A binding site that mixes oily side chains with arginines and lysine poses a double problem: its partner must bury the nonpolar surface while accommodating charges that are costly to strip of water. The site considered here belonged to a GntR family transcriptional regulator from Enterobacterales, possibly a single domain of it, and the partner was a helical minibinder of 68 residues. All structures and outcomes below were computed with a structural model and, though plausible, have not been checked by experiment.

Target sequence: MSAPSRSSPHYRRIADMLRLTITSGALRAGDRMISARKLAERERVSLPTALEALRCLEAEGLIVARPRSSYYIRLTSQPPRAEPARF

Starting binder: SNREFQANLQRLKGLHRKLMKKDKRVADDAADAIVEVVILNVLGAASDEEILKKQRRYIEKYSKALAQ

Folding the sequences together gives this model.
């Protein structure tokens, strides 16, 4: 049973930390966010935990994923969305 | 000390932009470093002097990378 992972304080704490970092104004729209691997290394958590934290920020519309596993700071006026359809 | 942090941050961001034109792998490393020092500052996870020392080391590192 893997039930406690969504309630783990590690990924929520990391997401809260990154949210504060973004809202501080030190990073601008279009800036690259820390990679999941560097984040996991710095915070001493698993790669899945670091990815979960980044996904929380993506779901809130604060960052956007690129195909090569990089996240970027999103324009604050853009609504949150899932991955766009490709056509 | 906040002014010094911001000045160093602007220097690092400038170095990152120049590296993007020269070597994307080193530029990605610089982008990670920029976010790292912002995290340390926002959380108060290191002293001001430790953060400034880390910024100066990054500035030296990436300045050398541009010069090569």
């Amino acid at each position: 049973m893997s039930a406690p992972s969504r309630s783990s304080p590690h990924y929520r704490r990391i997401a809260d930390m990154l949210r504060l970092t973004i809202t501080s104004g030190a990073l601008r729209a279009g800036d690259r966010m820390i990679s999941a691997r560097k984040l996991a290394e710095r915070e001493r958590v698993s790669l899945p935990t670091a990815l979960e934290a980044l996904r929380c920020l993506e779901a809130e519309g604060l960052i956007v994923a690129r195909p090569r596993s990089s996240y970027y700071i999103r324009l604050t006026s853009q609504p949150p969305r899932a991955e766009p359809a490709r056509f | 000390s906040n002014r010094e942090f911001q000045a160093n941050l602007q220097r690092l961001k400038g170095l990152h932009r120049k590296l993007m034109k020269k070597d994307k792998r080193v530029a990605d490393d610089a982008a990670d470093a920029i976010v790292e020092v912002v995290i340390l500052n926002v959380l108060g996870a290191a002293s001001d002097e430790e953060i400034l020392k880390k910024q100066r080391r990054y500035i030296e590192k990436y300045s050398k990378a541009l010069a090569q």

In the starting model, the binder's second helix made most of the contacts. Its Asp28 and Asp32 paired with target Arg32, while Val35, Val38, Ile39, Val42 and Leu43 lay along a largely nonpolar stretch of the target. From the first helix, Lys13 reached target Ala26 and Asp31. Each mutant was built on, and compared with, the best design so far, called the reference. Mutated positions always belong to the binder and lie in its second helix unless otherwise stated.

The first mutant combined Asp28 to Arg, Ile34 to Arg and Val35 to Leu, and was far inferior by the score. Asp28 had formed a salt bridge with target Arg32, Ile34 had grazed target Leu27, and Val35 had nestled against target Leu27, Met33 and Ile34. The model could no longer place the binder reliably. Added positive charge beside an arginine was a plausible cause, though the larger leucine might also have contributed.

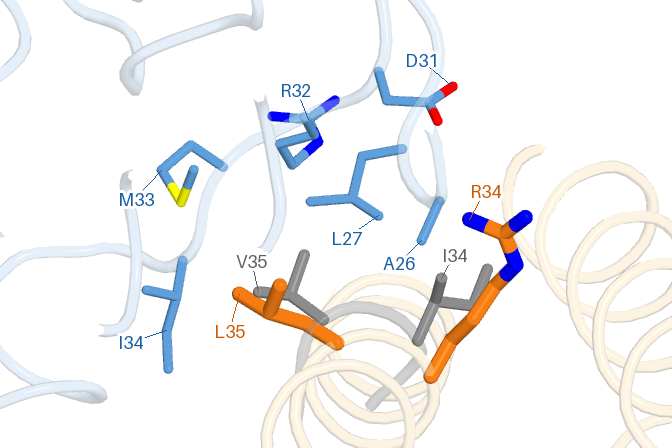
Val35 to Leu and Ile34 to Arg near target Leu27, Arg32, Met33 and Ile34, with old side chains in gray, new ones in orange and target residues in blue. The close-ups each come from a single predicted structure, whose polar contacts are dashed; the text counts only contacts that most of the models share.

Glu36 to Arg, alone, was predicted to be very harmful. The glutamate had only brushed target Arg42, yet reversing its charge left no dependable bound arrangement. Electrostatic forces act beyond direct contact, so repulsion between the arginines was a reasonable explanation.

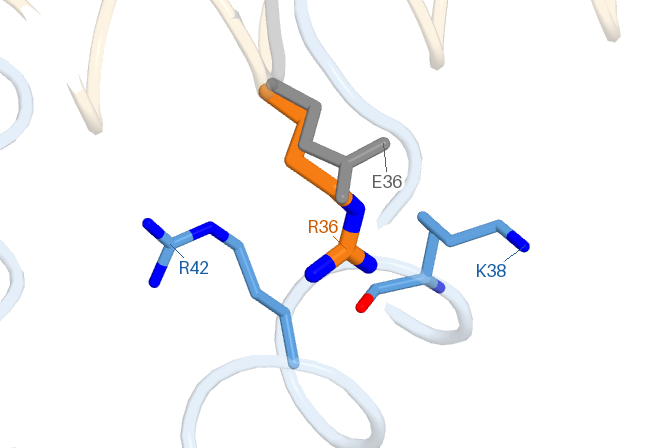
Glu36 to Arg, overlaid on the reference pose, with target Lys38 and Arg42.

With Asp32 to Gln, Ile34 to Ala and Leu43 to Val, the design was expected to be a much weaker binder. Asp32 had paired with target Arg32, hydrogen-bonded to both the backbone and side chain of target Ser35, and leaned on target Lys38. Glutamine is longer and uncharged, while the other mutations shortened side chains near target Leu27 and Met17. The resulting complex was too uncertain to apportion blame.

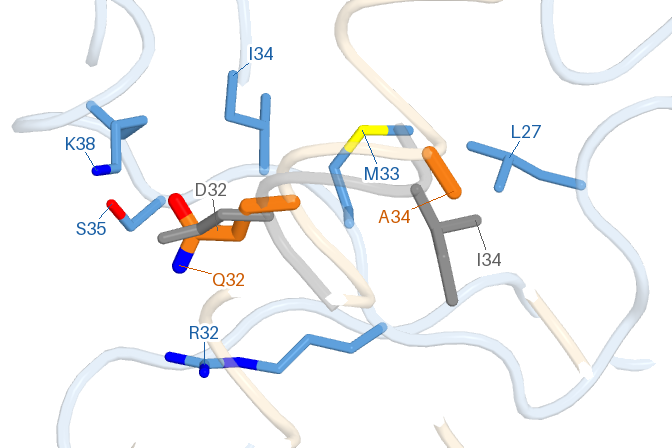
Asp32 to Gln and Ile34 to Ala, with target Leu27, Arg32, Ser35 and Lys38.

Asp28 to Arg was then tried by itself and proved far inferior by the score. The aspartate's salt bridge with target Arg32 was impossible for arginine, and no trustworthy pose emerged. This charge reversal could therefore have been enough to account for the first mutant's result.

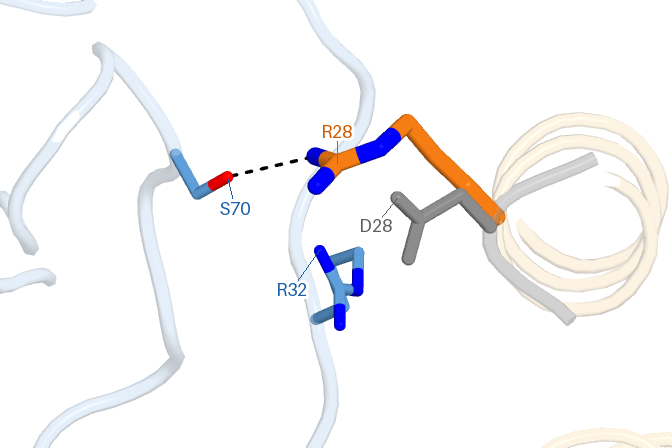
Asp28 to Arg, with target Arg32 and Ser70.

Val35 to Ala, Ile39 to Asn and Leu43 to Ile were together predicted to be strongly harmful. Val35 had covered target Leu27, Met33 and Ile34; Ile39 had met target Met17, Leu18, Thr21 and Arg42; and Leu43 had rested on target Met17. The binder's position became uncertain, probably because a smaller side chain and a polar amide buried this surface poorly.

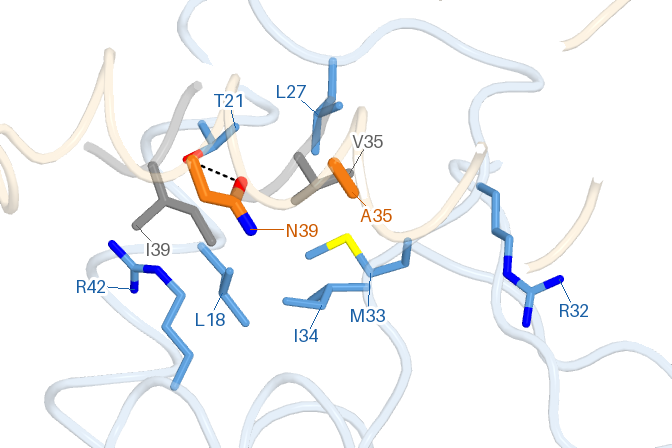
Ile39 to Asn and Val35 to Ala, with target Leu18, Thr21, Leu27, Met33, Ile34 and Arg42.

Lys24 to Pro gave a mutant far superior by the score, and it became the reference. Neither residue made a lasting contact with the target, although binder Leu9, in the first helix, now settled against target Ala26. The effect was presumably indirect. Proline restricts the backbone and is often well suited to the start of a helix, so it may have helped organize the binder.

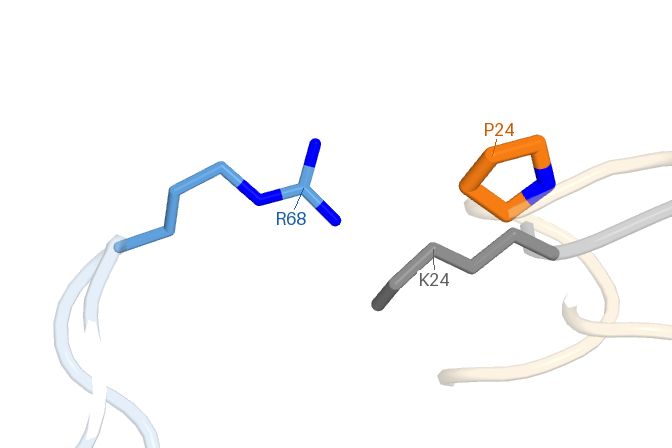
Lys24 to Pro, with target Arg68.

Leu43 to Phe was expected to weaken binding greatly. Leucine had touched target Met17, and phenylalanine kept that contact while also reaching target Leu20. The contacts alone did not explain the loss, though a rigid ring may have fitted awkwardly.

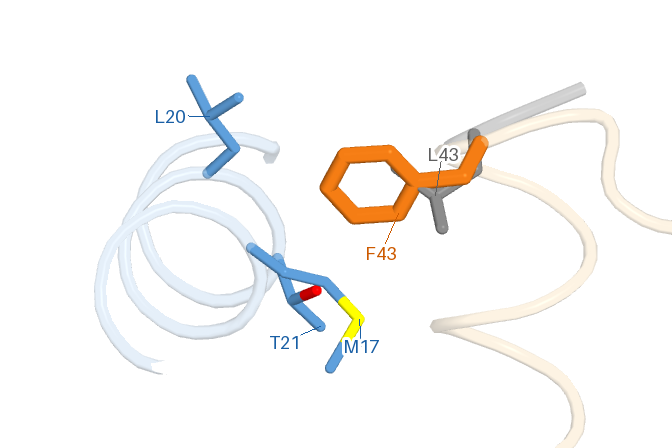
Leu43 to Phe, with target Met17, Leu20 and Thr21.

The next mutant carried Lys13 to Met in the first helix, Ile39 to Val and Leu43 to Ala, a set predicted to be very harmful. Methionine could supply neither the lysine's salt bridge with target Asp31 nor its hydrogen bond to the backbone of target Ala26. The other mutations trimmed side chains that had covered target Met17. Any of these losses might have helped leave the pose unresolved.

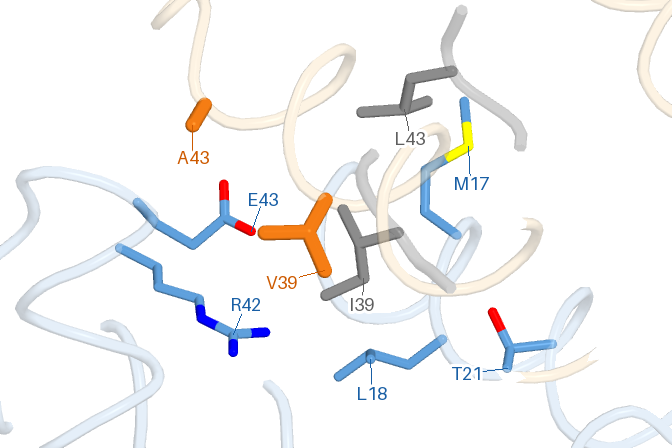
Ile39 to Val and Leu43 to Ala, with target Met17, Leu18, Thr21 and Arg42.

Gln6 to Met in the first helix, Leu43 to Met, and Lys64 to Ala in the third helix yielded what was expected to be a stronger binder, and all three were carried forward. Met6 lightly touched target Ala26, where glutamine had made no regular contact. Met43 preserved the packing on target Met17, perhaps adapting more easily than phenylalanine had. Position 64 stayed clear of the target. The gain could be credited only to the group.

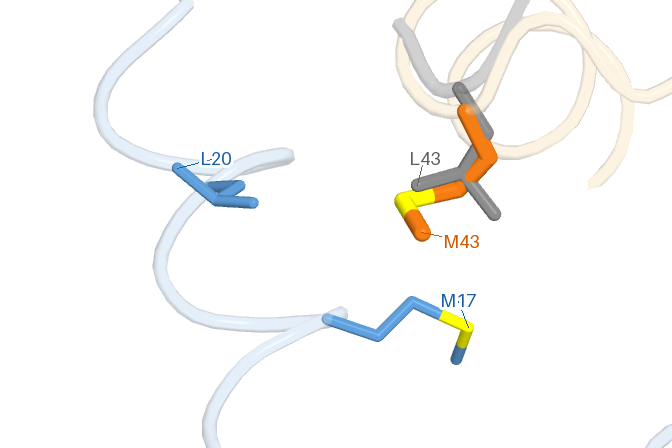
Leu43 to Met, with target Met17 and Leu20.

Asp28 to Lys, Asp32 to Thr and Glu36 to Lys made the design far inferior by the score. In the reference, Asp28 paired with target Arg32 and Arg68, Asp32 engaged target Arg32 and Ser35, and Glu36 lay at the edge of target Arg42. Exchanging three acids for two bases and a neutral residue probably turned attraction into repulsion, and no convincing complex was found.

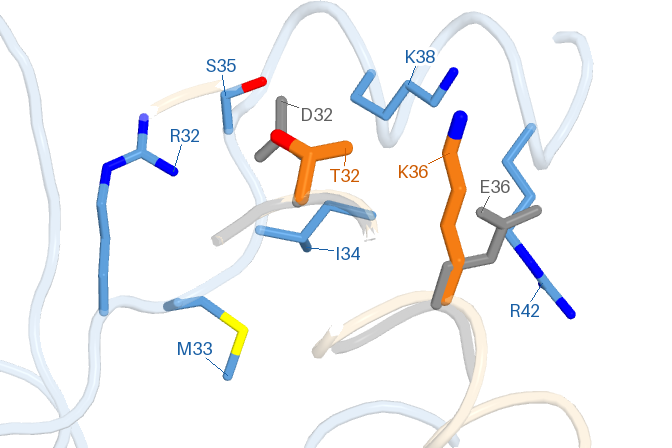
Asp32 to Thr and Glu36 to Lys, overlaid on the reference pose, with target Arg32, Ser35, Lys38 and Arg42.

A much weaker binder was expected from Ala31 to Val, Val35 to Ala and Ile39 to Phe. Ala31 had sat against target Arg32, Val35 against target Leu27, Met33 and Ile34, and Ile39 against target Met17, Thr21 and Arg42. All three remained nonpolar, yet the model lost its hold on the pose, suggesting that size and shape mattered as well as hydrophobicity.

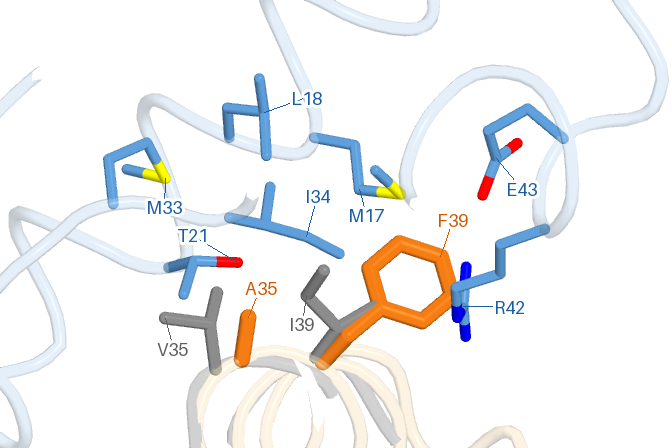
Ile39 to Phe and Val35 to Ala, overlaid on the reference pose, with target Met17, Thr21, Met33, Ile34 and Arg42.

Ala31 to Pro was predicted to do considerable harm. Proline still touched target Arg32, but binder Ile39 lost its contact with target Thr21. Lacking an amide hydrogen, proline interrupts hydrogen bonding within a helix, and a distortion here could have displaced residues two turns away.

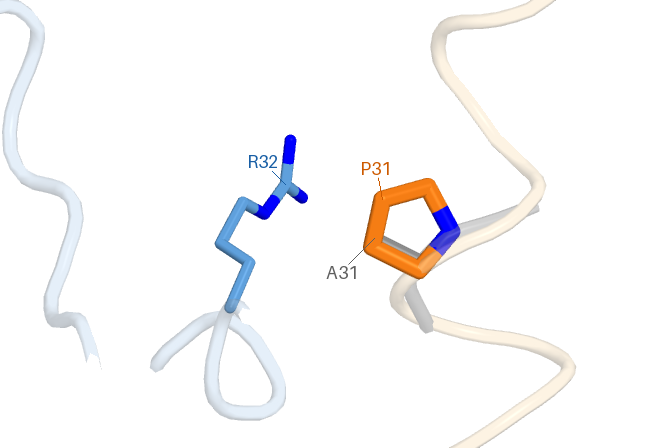
Ala31 to Pro, with target Arg32.

The combination of Asp28 to Ser, Asp32 to Asn and Ile34 to Pro was far inferior by the score. It removed the charges that had paired with target Arg32 and Arg68, and put a mid-helix proline where isoleucine had skimmed target Leu27. Either neutralization or distortion could explain why the binder had no well-defined placement.

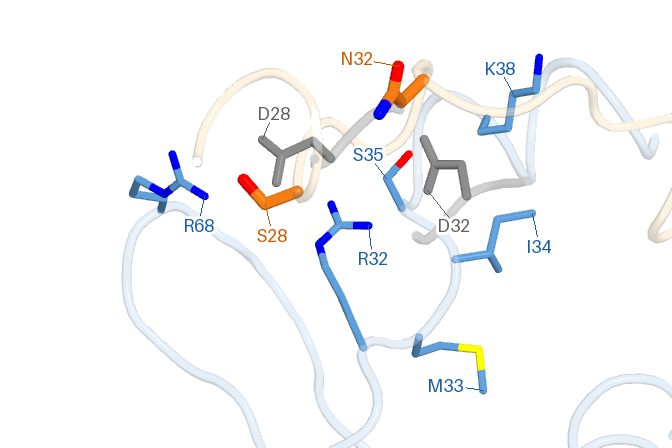
Asp32 to Asn and Asp28 to Ser, overlaid on the reference pose, with target Arg32, Ser35, Lys38 and Arg68.

Leu9 to Trp in the first helix, with Asp28 to Gly and Ile39 to Glu, was expected to give far weaker binding. Tryptophan added bulk where leucine had met target Ala26, and glycine gave up two salt bridges. Glutamate might have attracted target Arg42, but it also brought charge to the packing site on target Met17 and Thr21. With no credible pose, these effects could not be separated.

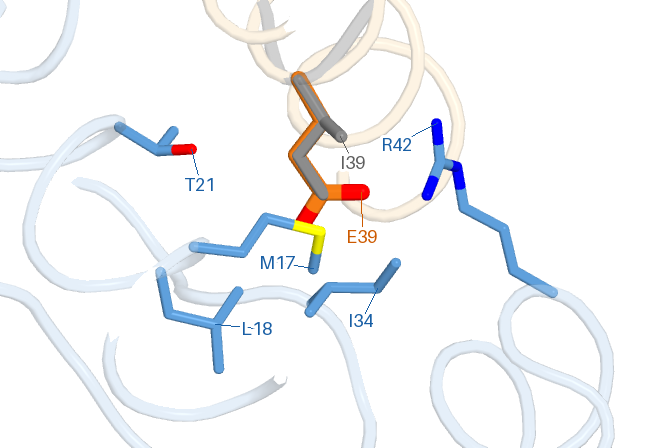
Ile39 to Glu, overlaid on the reference pose, with target Met17, Leu18, Thr21 and Arg42.

For Val42 to Lys, the prediction was one of severe harm. Valine had packed against target Leu20. Lysine did so too and extended to target Ser24, while binder Ile39 regained contact with target Leu18. These additions did not explain the result, but partly burying a charge with no salt bridge may have been costly.

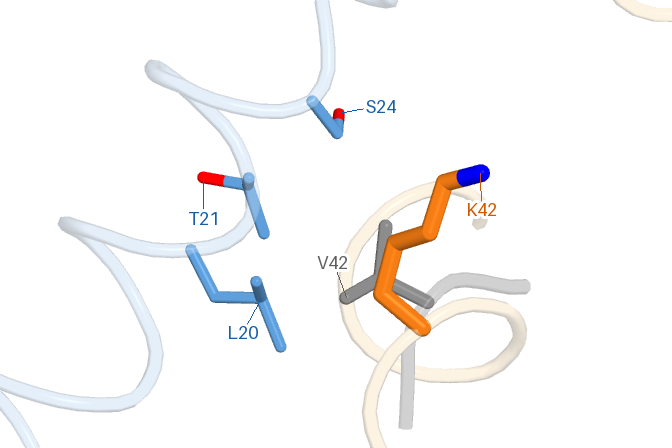
Val42 to Lys, with target Leu20, Thr21 and Ser24.

Asp29 to Glu, Ala30 to Leu and Ala33 to Leu produced a mutant superior by the score, which took over as the reference. None of these positions consistently touched the target before or after, so contacts offered no explanation. Glutamate favors helices more than aspartate does, and the leucines may have improved the binder's own packing, but no mutation was tested separately.

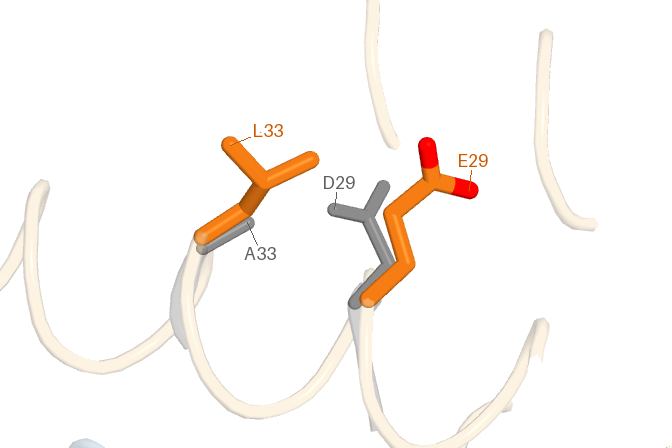
Ala33 to Leu and Asp29 to Glu, with no target residue close enough to be drawn.

Ile39 to Val, now on its own, was expected to make a weaker binder. Isoleucine had reached target Met17 and Arg42, whereas valine, one carbon smaller, reached only Met17. Binder Asp32 picked up a contact with target Ile34, which apparently did not compensate.

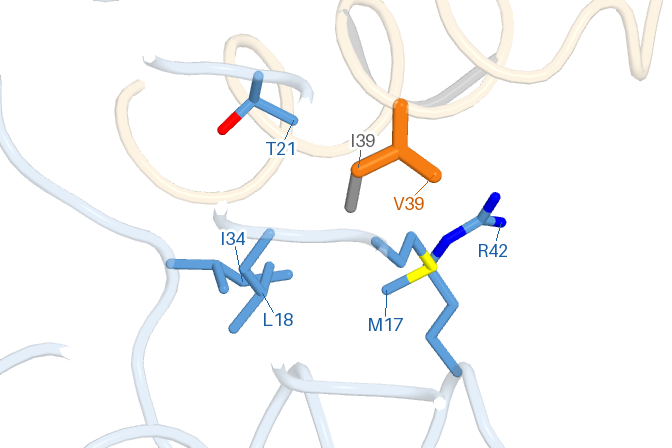
Ile39 to Val, with target Met17, Ile34 and Arg42.

Glu36 to Gln was predicted to be highly harmful. In this reference, Glu36 formed a salt bridge with target Arg42. Glutamine lay against target Arg42 and Lys38 but could not form an ion pair. Since the two side chains are nearly the same shape, this result, like the earlier one with arginine, pointed to the negative charge as the useful feature.

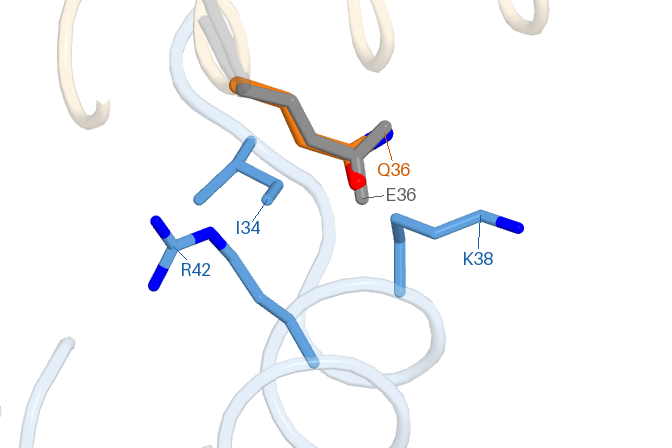
Glu36 to Gln, with target Ile34, Lys38 and Arg42.

The best design overall thus carried Gln6 to Met, Lys24 to Pro, Asp29 to Glu, Ala30 to Leu, Ala33 to Leu, Leu43 to Met and Lys64 to Ala. It was far superior to the start by the score, and its interface was modelled with confidence.

Final binder: SNREFMANLQRLKGLHRKLMKKDPRVADELADLIVEVVILNVMGAASDEEILKKQRRYIEKYSAALAQ

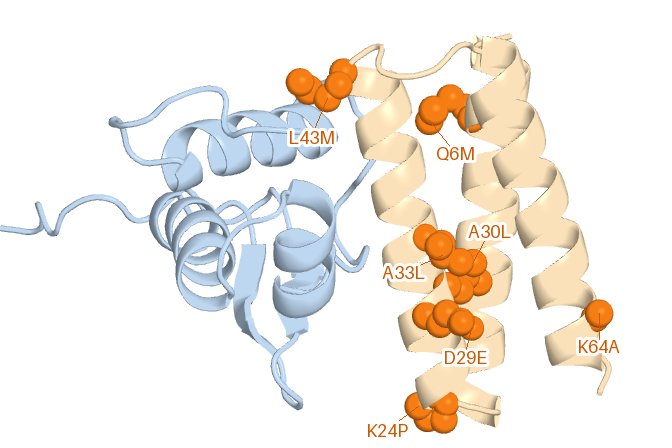
The whole final complex, with the target in pale blue, the binder in pale orange and side chains that differ from the start as orange spheres.

For this target, the predictions favored a helix with acids facing the basic residues: binder Asp28 toward target Arg32 and Arg68, Asp32 toward target Arg32 and Ser35, and Glu36 toward target Arg42. Single mutations supported this at positions 28 and 36, whereas Asp32 was changed only in combinations. Alongside the acids, the favored binder presented aliphatic side chains of moderate size: Val35 on target Leu27, Met33 and Ile34, Val38 (never varied) on target Thr21, Ala26 and Leu27, Ile39 on target Met17 and Arg42, and Val42 on target Leu20 and Thr21. Methionine or leucine at position 43 covered target Met17, and Ala31 lay against target Arg32. From the first helix, Leu9 and Lys13 met target Ala26, with the lysine also pairing with target Asp31.

The predictions argued against positive charge at binder positions 28, 36 and 42, neutralizing position 36, shortening position 39, an aromatic ring at 43, and proline at 31. They favored keeping the contacting face largely intact and seeking gains around it, as with proline at position 24.